A nanobody against a bacterial DUF192 domain-containing protein

The starting design is a nanobody that sits against the strands and loops of a bacterial DUF192 domain-containing protein, with CDR3 reaching across to a helix. All structures and binding outcomes here are computed, not measured. Numbering is sequential along each chain, with no antibody scheme.

Target: MVLEPEGAPPVEVRVEVADTPAARQRGLMFRRHMPRDAGMLFIFPRAEPRSFWMRNTFLALDILFIGADRRVVGVVEHASPLTDDSRAVEADSQYVLEVHAGFARTHSLSTGTPVRFTGLPEE

Starting nanobody: QVQLVESGGGLVQAGGSLRLSCAASGITGRIFFMAWYRQDPGKQRALVARIFSSGRIVYDDSVKGRFTISRDNAKNTVHLQMNSLKPEDTAVYYCNALGLVNSEGYWGQGTQVTVSS

Predicted structure:
Amino acid sequence: MVLEPEGAPPVEVRVEVADTPAARQRGLMFRRHMPRDAGMLFIFPRAEPRSFWMRNTFLALDILFIGADRRVVGVVEHASPLTDDSRAVEADSQYVLEVHAGFARTHSLSTGTPVRFTGLPEE
Amino acid sequence: QVQLVESGGGLVQAGGSLRLSCAASGITGRIFFMAWYRQDPGKQRALVARIFSSGRIVYDDSVKGRFTISRDNAKNTVHLQMNSLKPEDTAVYYCNALGLVNSEGYWGQGTQVTVSS
């Protein structure tokens, strides 16, 4: 997938797709390593508000909430590993992208950033 | 095990009122939102009203001023007061809830609302 921040270069992310209830619930739990340009793309059947949490998640993450119009509607930066605290965005999202913590700041990713899905998503 | 139990649907004449209720049980932790959706034949479910744990409320434009969503603080129960009902409000109404620690929302089985002219 590609994110296109205003005033900054496009960013390509290689994503593992979570598009079933079980895959979305597990997410990146128990992962100890992820390449710097990799992430997980959560795909939901409808645009709705979402809540994500970091239980059993060892990686520190940024969480980008993406609307049905394929624009970022919320960013949670630097979600701490192994917390029960939930990170929620009340704006409707149909996609959620989890990437390494600091990724959003490094690439100037913010609310309104357009997103393109390149090719067919792989698992 | 999560259950959403809906009540209060039925047949009512245009201009009348109904109060829908939905009690949620088995949701672990705090609820992020509860909502009402409706489904017309052959269409996807559409949001009618949502209430967040923050107290923020969202209504579909077609029901603003006629419907009121509320939540019972003590009981994980959401209500939809439906006033000034129109024949166009005829649909199956679904309760929906999302917990703060769940990636997936839960749905009730739906309750029929029929508004006769």

The binder's F32, F33, R50 and F52 gather around target P49, while its S54 and R56 engage target E90. In CDR3, V101 lies against target W53 and E104 forms a salt bridge with target R24. From the framework, Y37 hydrogen-bonds to target E48 and W107 rests on target R46. Each step mutates the binder and is judged against the running best.

The first step is F32->L + G99->R + V101->I. F32 lies against target P49, R50, A88 and E90, G99 grazes target S51, and V101 meets target W53. Should the binder carry these mutations, its predicted affinity falls sharply. No credible complex emerges, so there are no new contacts to read, and any of the three could be responsible.

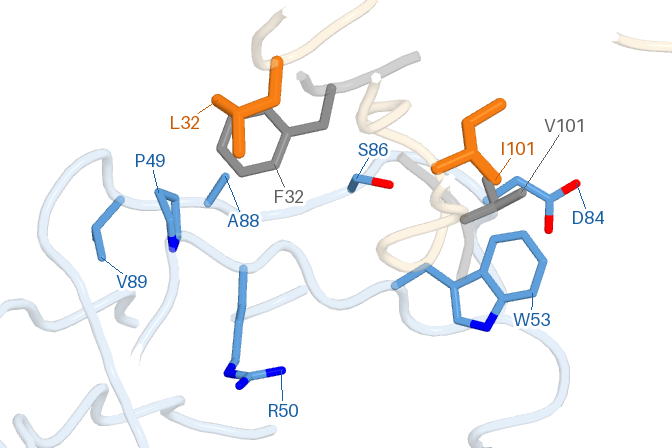
F32->L and V101->I near target P49, R50, W53 and A88, with old side chains gray, new ones orange and target residues blue. Only one of the repeated predictions is pictured each time, with dashes for its possible hydrogen bonds; only those that persist from model to model count as bonds in the text.

Next comes F32->M alone, replacing the ring that spans target P49, R50, A88 and E90. This variant is one to drop, with far weaker predicted binding. The binder again cannot be placed reliably. Methionine is hydrophobic too, so the site probably needs the flat, rigid shape of a ring.

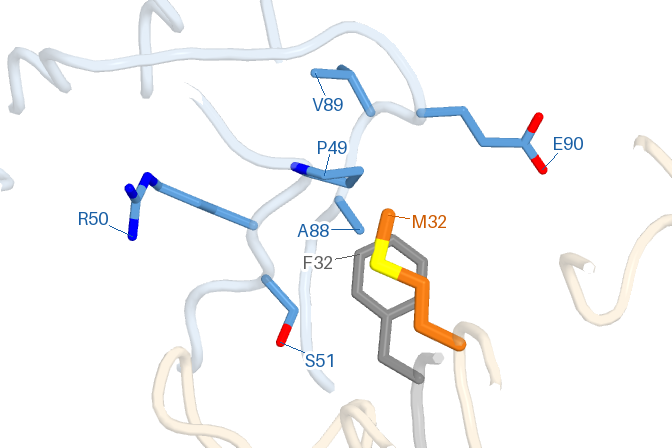
F32->M among target P49, R50, A88 and E90.

In F52->R + G99->L + N102->R, the binder's F52 starts against target P49 and E90, while G99 and N102 skim target S51, and N102 also target Q25. Incorporating these is predicted to reduce affinity greatly. No dependable arrangement is found. Losing the ring or crowding CDR3 could each explain it.

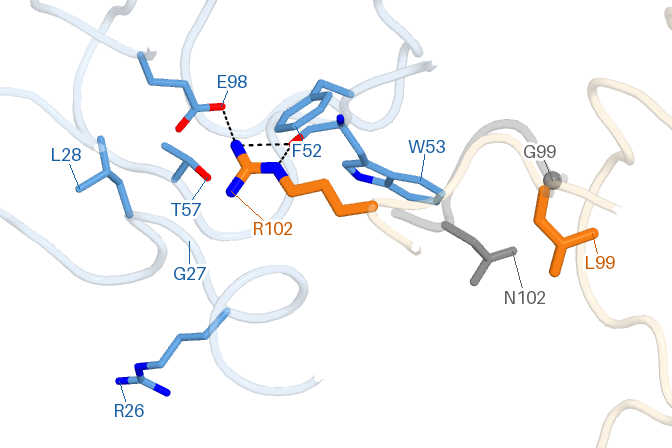
N102->R and G99->L near target R26, G27, L28, F52 and W53.

V101->T + S103->P + G105->S reworks CDR3, where V101 touches target W53, S103 hydrogen-bonds to target Q25 and G105 has no steady partner. The computed result is tighter binding, and this becomes the running best. T101 keeps its contact, P103 nestles against target R24, Q25 and F44, and S105 hydrogen-bonds to target E48 as binder Y37 lets go. Proline may stiffen the loop while adding nonpolar contact, but the credit cannot be divided.

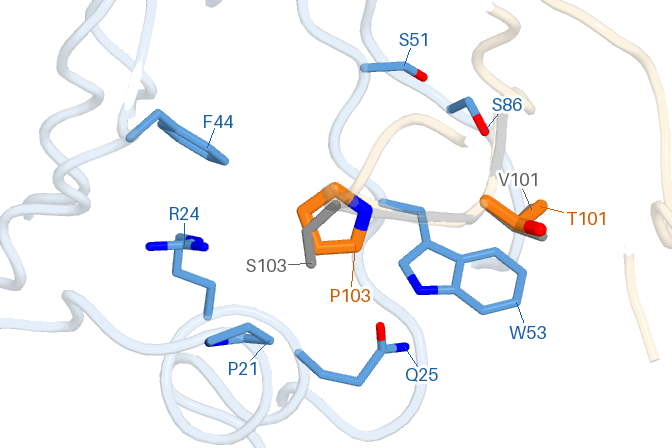
S103->P and V101->T with target R24, Q25, F44 and W53.

R56->N alters the CDR2 residue that forms a salt bridge with target E90. Assuming the binder acquires it, the complex is predicted to be about as stable as before, and the running best stands. Asparagine lies against that glutamate and hydrogen-bonds to it, so a neutral donor apparently serves as well as a charge.

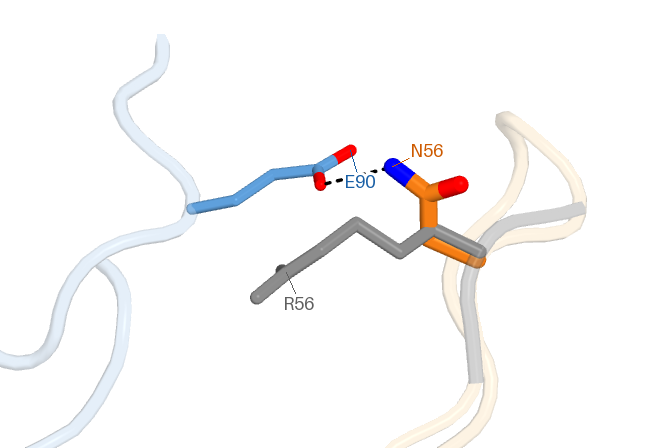
R56->N beside target E90.

L100->T changes a residue that rests on target S86 and makes backbone hydrogen bonds to target S51 and S86. Checked in silico, it looks like an upgrade and is carried forward. Threonine still touches S86 but loses those bonds, while binder F32 gains contact with target S51. A smaller, more polar side chain may suit these serines and let the neighboring ring settle.

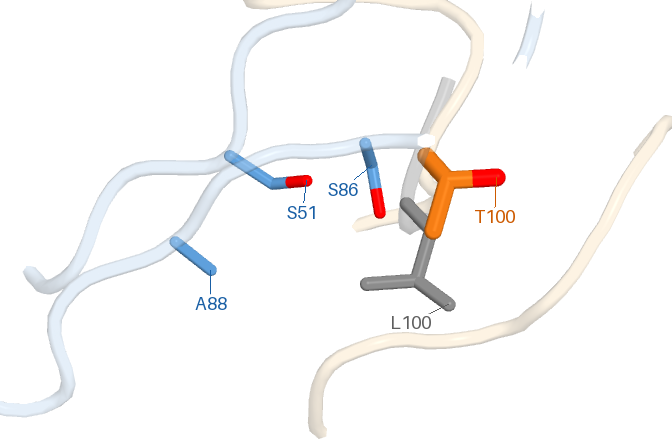
L100->T near target S51, S86 and A88.

The next step is R50->I + L98->Y + T101->Y. Binder R50 engages target P49 and D92, L98 leans on target R50, and T101 meets target W53. With these mutations, predicted affinity drops steeply. Both tyrosines make contacts, Y98 with target E48, R50 and S51 and Y101 with target Q25 and W53, but I50 hardly reaches P49 and loses the D92 salt bridge. Losing the arginine may outweigh the gains, though it is not isolated.

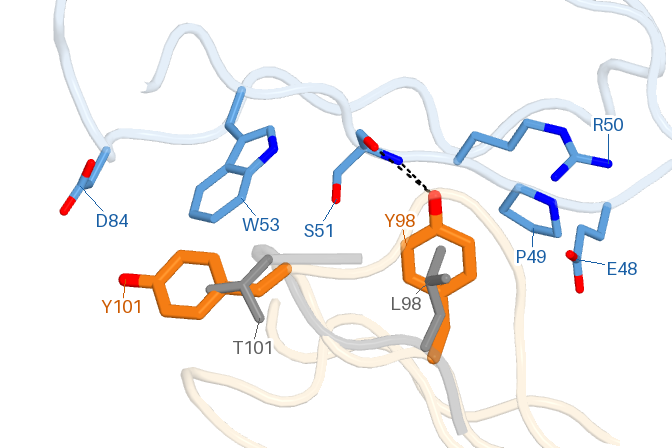
L98->Y and T101->Y with target E48, R50, S51 and W53.

F52->H + R56->A + S105->R replaces the binder's ring against target P49 and E90, its salt bridge to E90 and its hydrogen bond to target E48. The variant is predicted to bind far worse and is discarded. It has no convincing docked position, perhaps because several supports go at once.

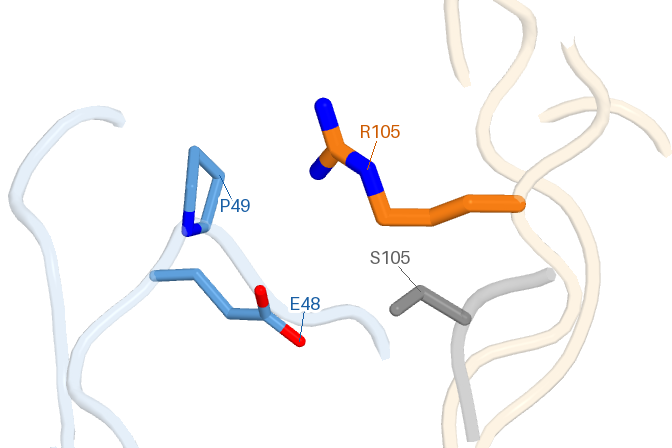
S105->R near target E48 and P49.

N102->S shortens a residue that only brushes target Q25. Incorporating it is not expected to alter affinity, and it is not kept. Serine makes the same glancing contact, which suggests this side chain contributes little.

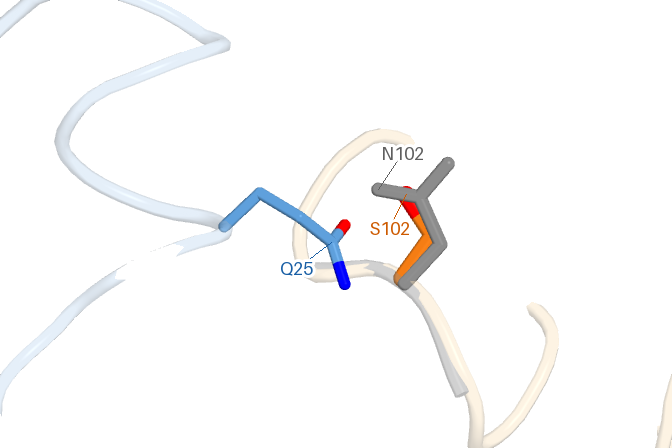
N102->S beside target Q25.

F33->Y adds a hydroxyl to a ring lying on target P49. Computed binding is essentially unaltered, so F33 stays. Tyrosine still covers the proline, but binder F32 loses target P49 and R50, and S105 loses its bond to target E48. The contacts do not explain why these losses cost so little.

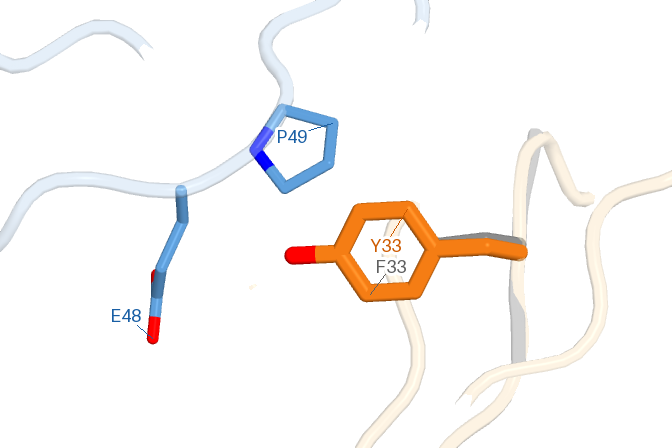
F33->Y near target E48 and P49.

F33->H + R56->N + E104->D involves the ring on target P49, the salt bridge to target E90, and a glutamate that touches target P21 and pairs with target R24. Assuming the binder acquires all three, the modelled complex is more stable, giving a new running best. H33 adds a hydrogen bond to the P49 backbone, N56 hydrogen-bonds to E90, and D104 keeps both partners. Binder L98 shifts from target R50 to E48 and S51, and the P103 backbone bonds to target R50. Since R56->N was neutral earlier, histidine or the shorter acid seems the likelier source.

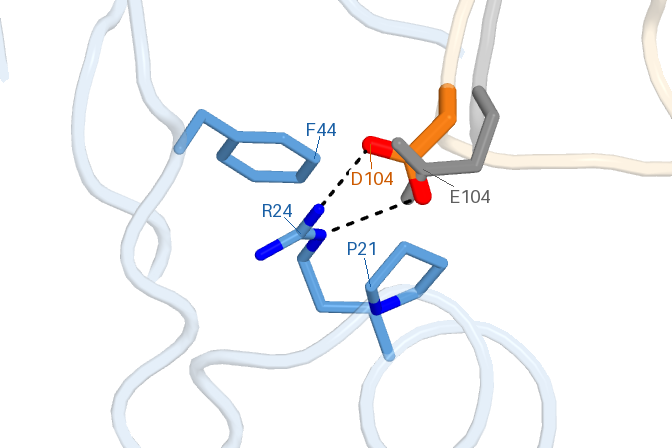
E104->D with target P21, R24 and F44.

R50->K swaps the binder arginine, which by now lies against target P49 without its original salt bridge. In silico this looks like a large downgrade. Lysine pairs with target D92 but leaves P49, while binder H33 loses its backbone hydrogen bond and F32 loses target R50 and S51. Arginine's broad, flat end probably organizes this cluster in a way charge alone cannot.

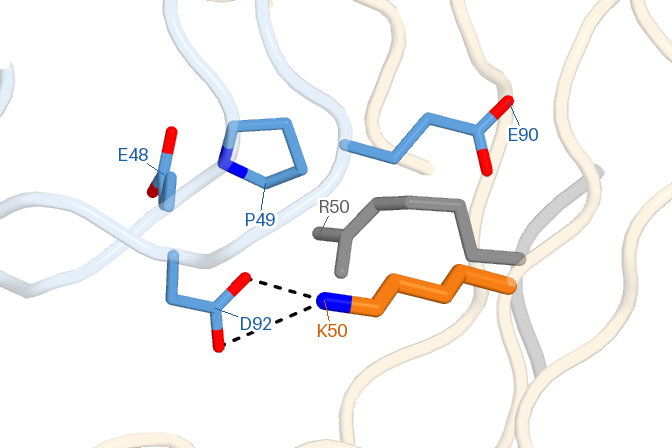
R50->K near target E48, P49, E90 and D92.

In H33->F + G99->S + T101->V, H33 is bonded to the backbone of target P49, G99 grazes target S51, and T101 touches target W53. Should the binder carry these, its affinity is predicted to fall. F33 covers the proline without the hydrogen bond, S99 and V101 keep the earlier contacts, and binder L98 slips back to target R50. Losing polar groups at 33 or 101 may be the cost.

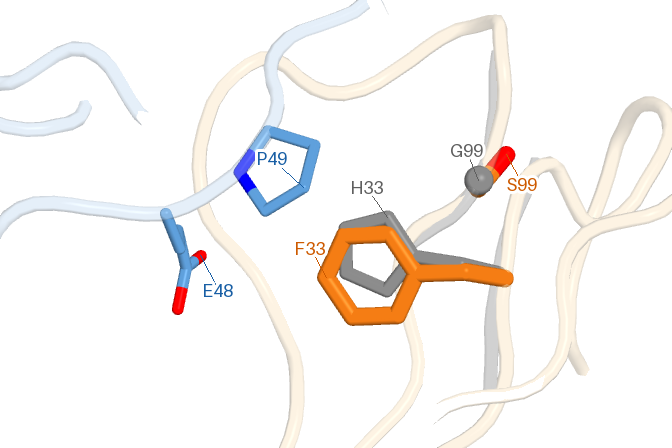
H33->F and G99->S near target E48 and P49.

S105->L replaces the hydroxyl bonded to target E48. This variant is rejected, with much weaker predicted binding. Leucine lies against the glutamate, and although binder Y37 regains its bond there, L98 loses E48 and P103 loses its backbone bond to target R50. A bulky nonpolar group beside a carboxylate probably unsettles the loop.

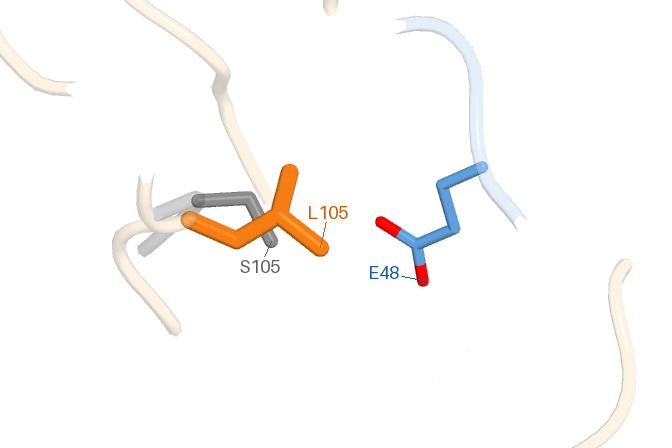
S105->L beside target E48.

Next is H33->F + S53->D + L98->G. H33 bonds to target P49, binder S53 has no steady partner, and L98 touches target E48 and S51. Incorporating these leaves predicted affinity about level, and the running best stands. F33 spreads over target E48 and P49, D53 and G98 make no lasting contact, and binder T100 and P103 lose target S86 and F52, respectively. The leucine seems dispensable in this setting.

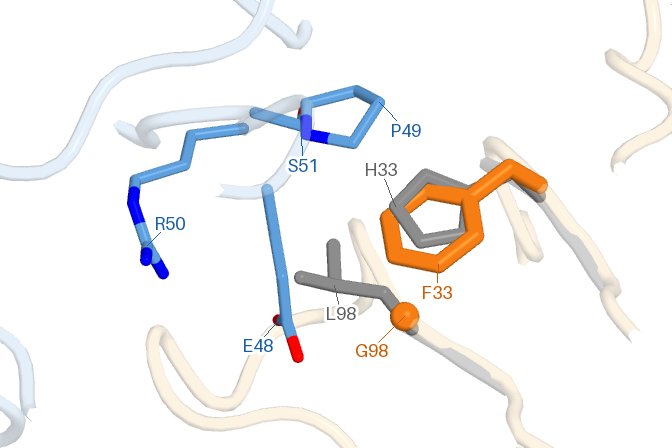
H33->F and L98->G with target E48, P49, R50 and S51.

H33->F + L98->G + G99->S again changes the residues on target P49, E48 and S51. Computed binding is about the same, and nothing is carried forward. F33 stays on the proline, G98 loses contact and S99 skims S51, while binder N102 and D104 gain target Q25 and F44, respectively. Since H33->F and G99->S are tolerated here, their earlier setback may have come from T101->V, unless L98->G compensates.

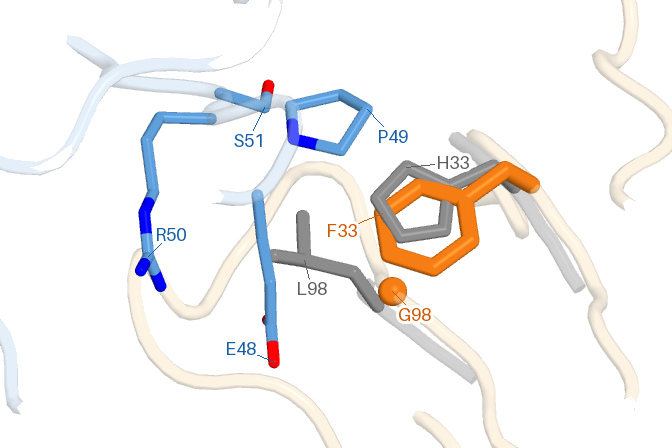
H33->F and L98->G near target E48, P49, R50 and S51.

F32->Y + H33->W + N96->E enlarges both CDR1 rings on target P49 and acidifies a residue at the fringe of target E48. Assuming the binder acquires them, the complex is expected to be about as stable, so they are set aside. Y32 gives up target P49 and E90 but bonds to the target V89 backbone, and W33 keeps the P49 backbone bond. E96 pairs with target R46 yet sits near the like charge of E48. Gains and penalties may cancel.

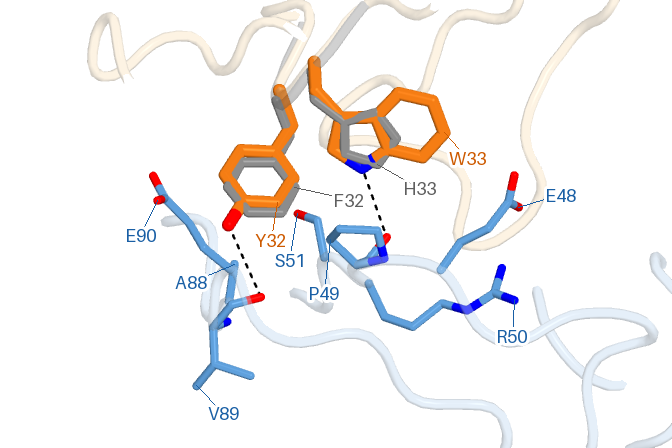
F32->Y and H33->W with target E48, P49, R50, A88 and V89.

F52->K + T101->V + P103->M alters the binder's ring on target P49 and E90, its contact with target W53, and the proline set against target R24, Q25, F44 and F52. Checked in silico, it looks like a severe downgrade. No trustworthy complex forms, plausibly because the ring and the loop's rigid proline disappear together.

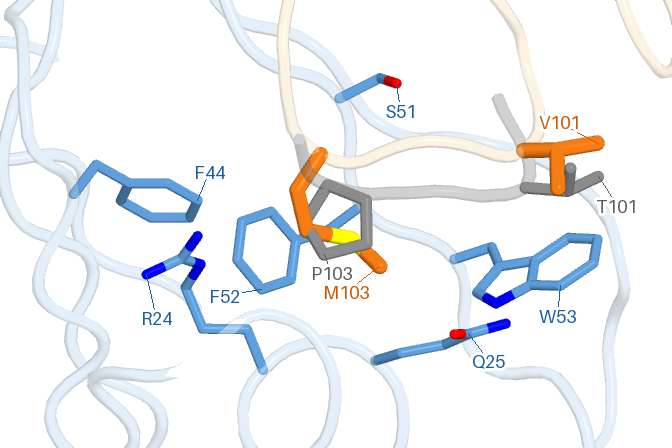
P103->M and T101->V near target R24, Q25, F44, F52 and W53.

F32->M + F52->L + P103->L replaces both phenylalanines flanking target P49, along with the proline against target F44. Should the binder carry these, predicted affinity falls heavily. The binding position is again uncertain. F32->M did that alone in the starting design, so little can be inferred about the other two.

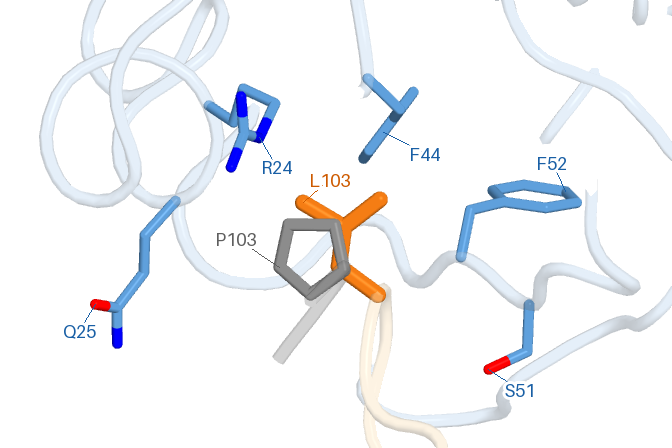
P103->L near target R24, Q25, F44 and F52.

The overall best carries F33->H + R56->N + L100->T + V101->T + S103->P + E104->D + G105->S. It is predicted to bind far better than the start, with moderate confidence in the interface.

Final nanobody: QVQLVESGGGLVQAGGSLRLSCAASGITGRIFHMAWYRQDPGKQRALVARIFSSGNIVYDDSVKGRFTISRDNAKNTVHLQMNSLKPEDTAVYYCNALGTTNPDSYWGQGTQVTVSS

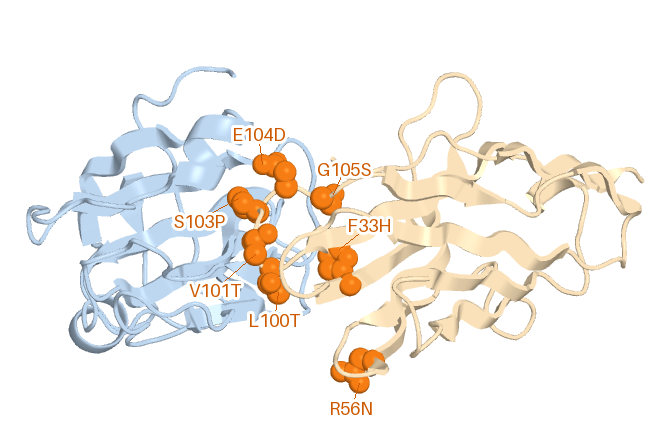
The whole final complex, with the target pale blue, the binder pale orange and side chains that differ from the start as orange spheres.

The predictions favor a binder that surrounds target P49 with flat side chains. Binder position 32 wants an aromatic ring, and 50 wants arginine, for which even lysine is a poor substitute. Phenylalanine is the safest choice at 52, since every variant replacing it loses its placement, though always alongside other mutations. Position 33 accepts several rings, with histidine also bonding to the target backbone, and neutral donors at 54 and 56 suffice for target E90.

In CDR3, the predictions favor compact residues: threonines at 100 and 101 against target S86 and W53, proline at 103 against target Q25 and F44, an acid at 104 for target R24, and serine at 105 for target E48. Of these, only 100 and 105 were tested singly, while 98 and 102 appear more forgiving. Avoid aliphatic replacements for the ring at 32, nonpolar bulk at 105, and salt bridges bought at the expense of the fit around target P49.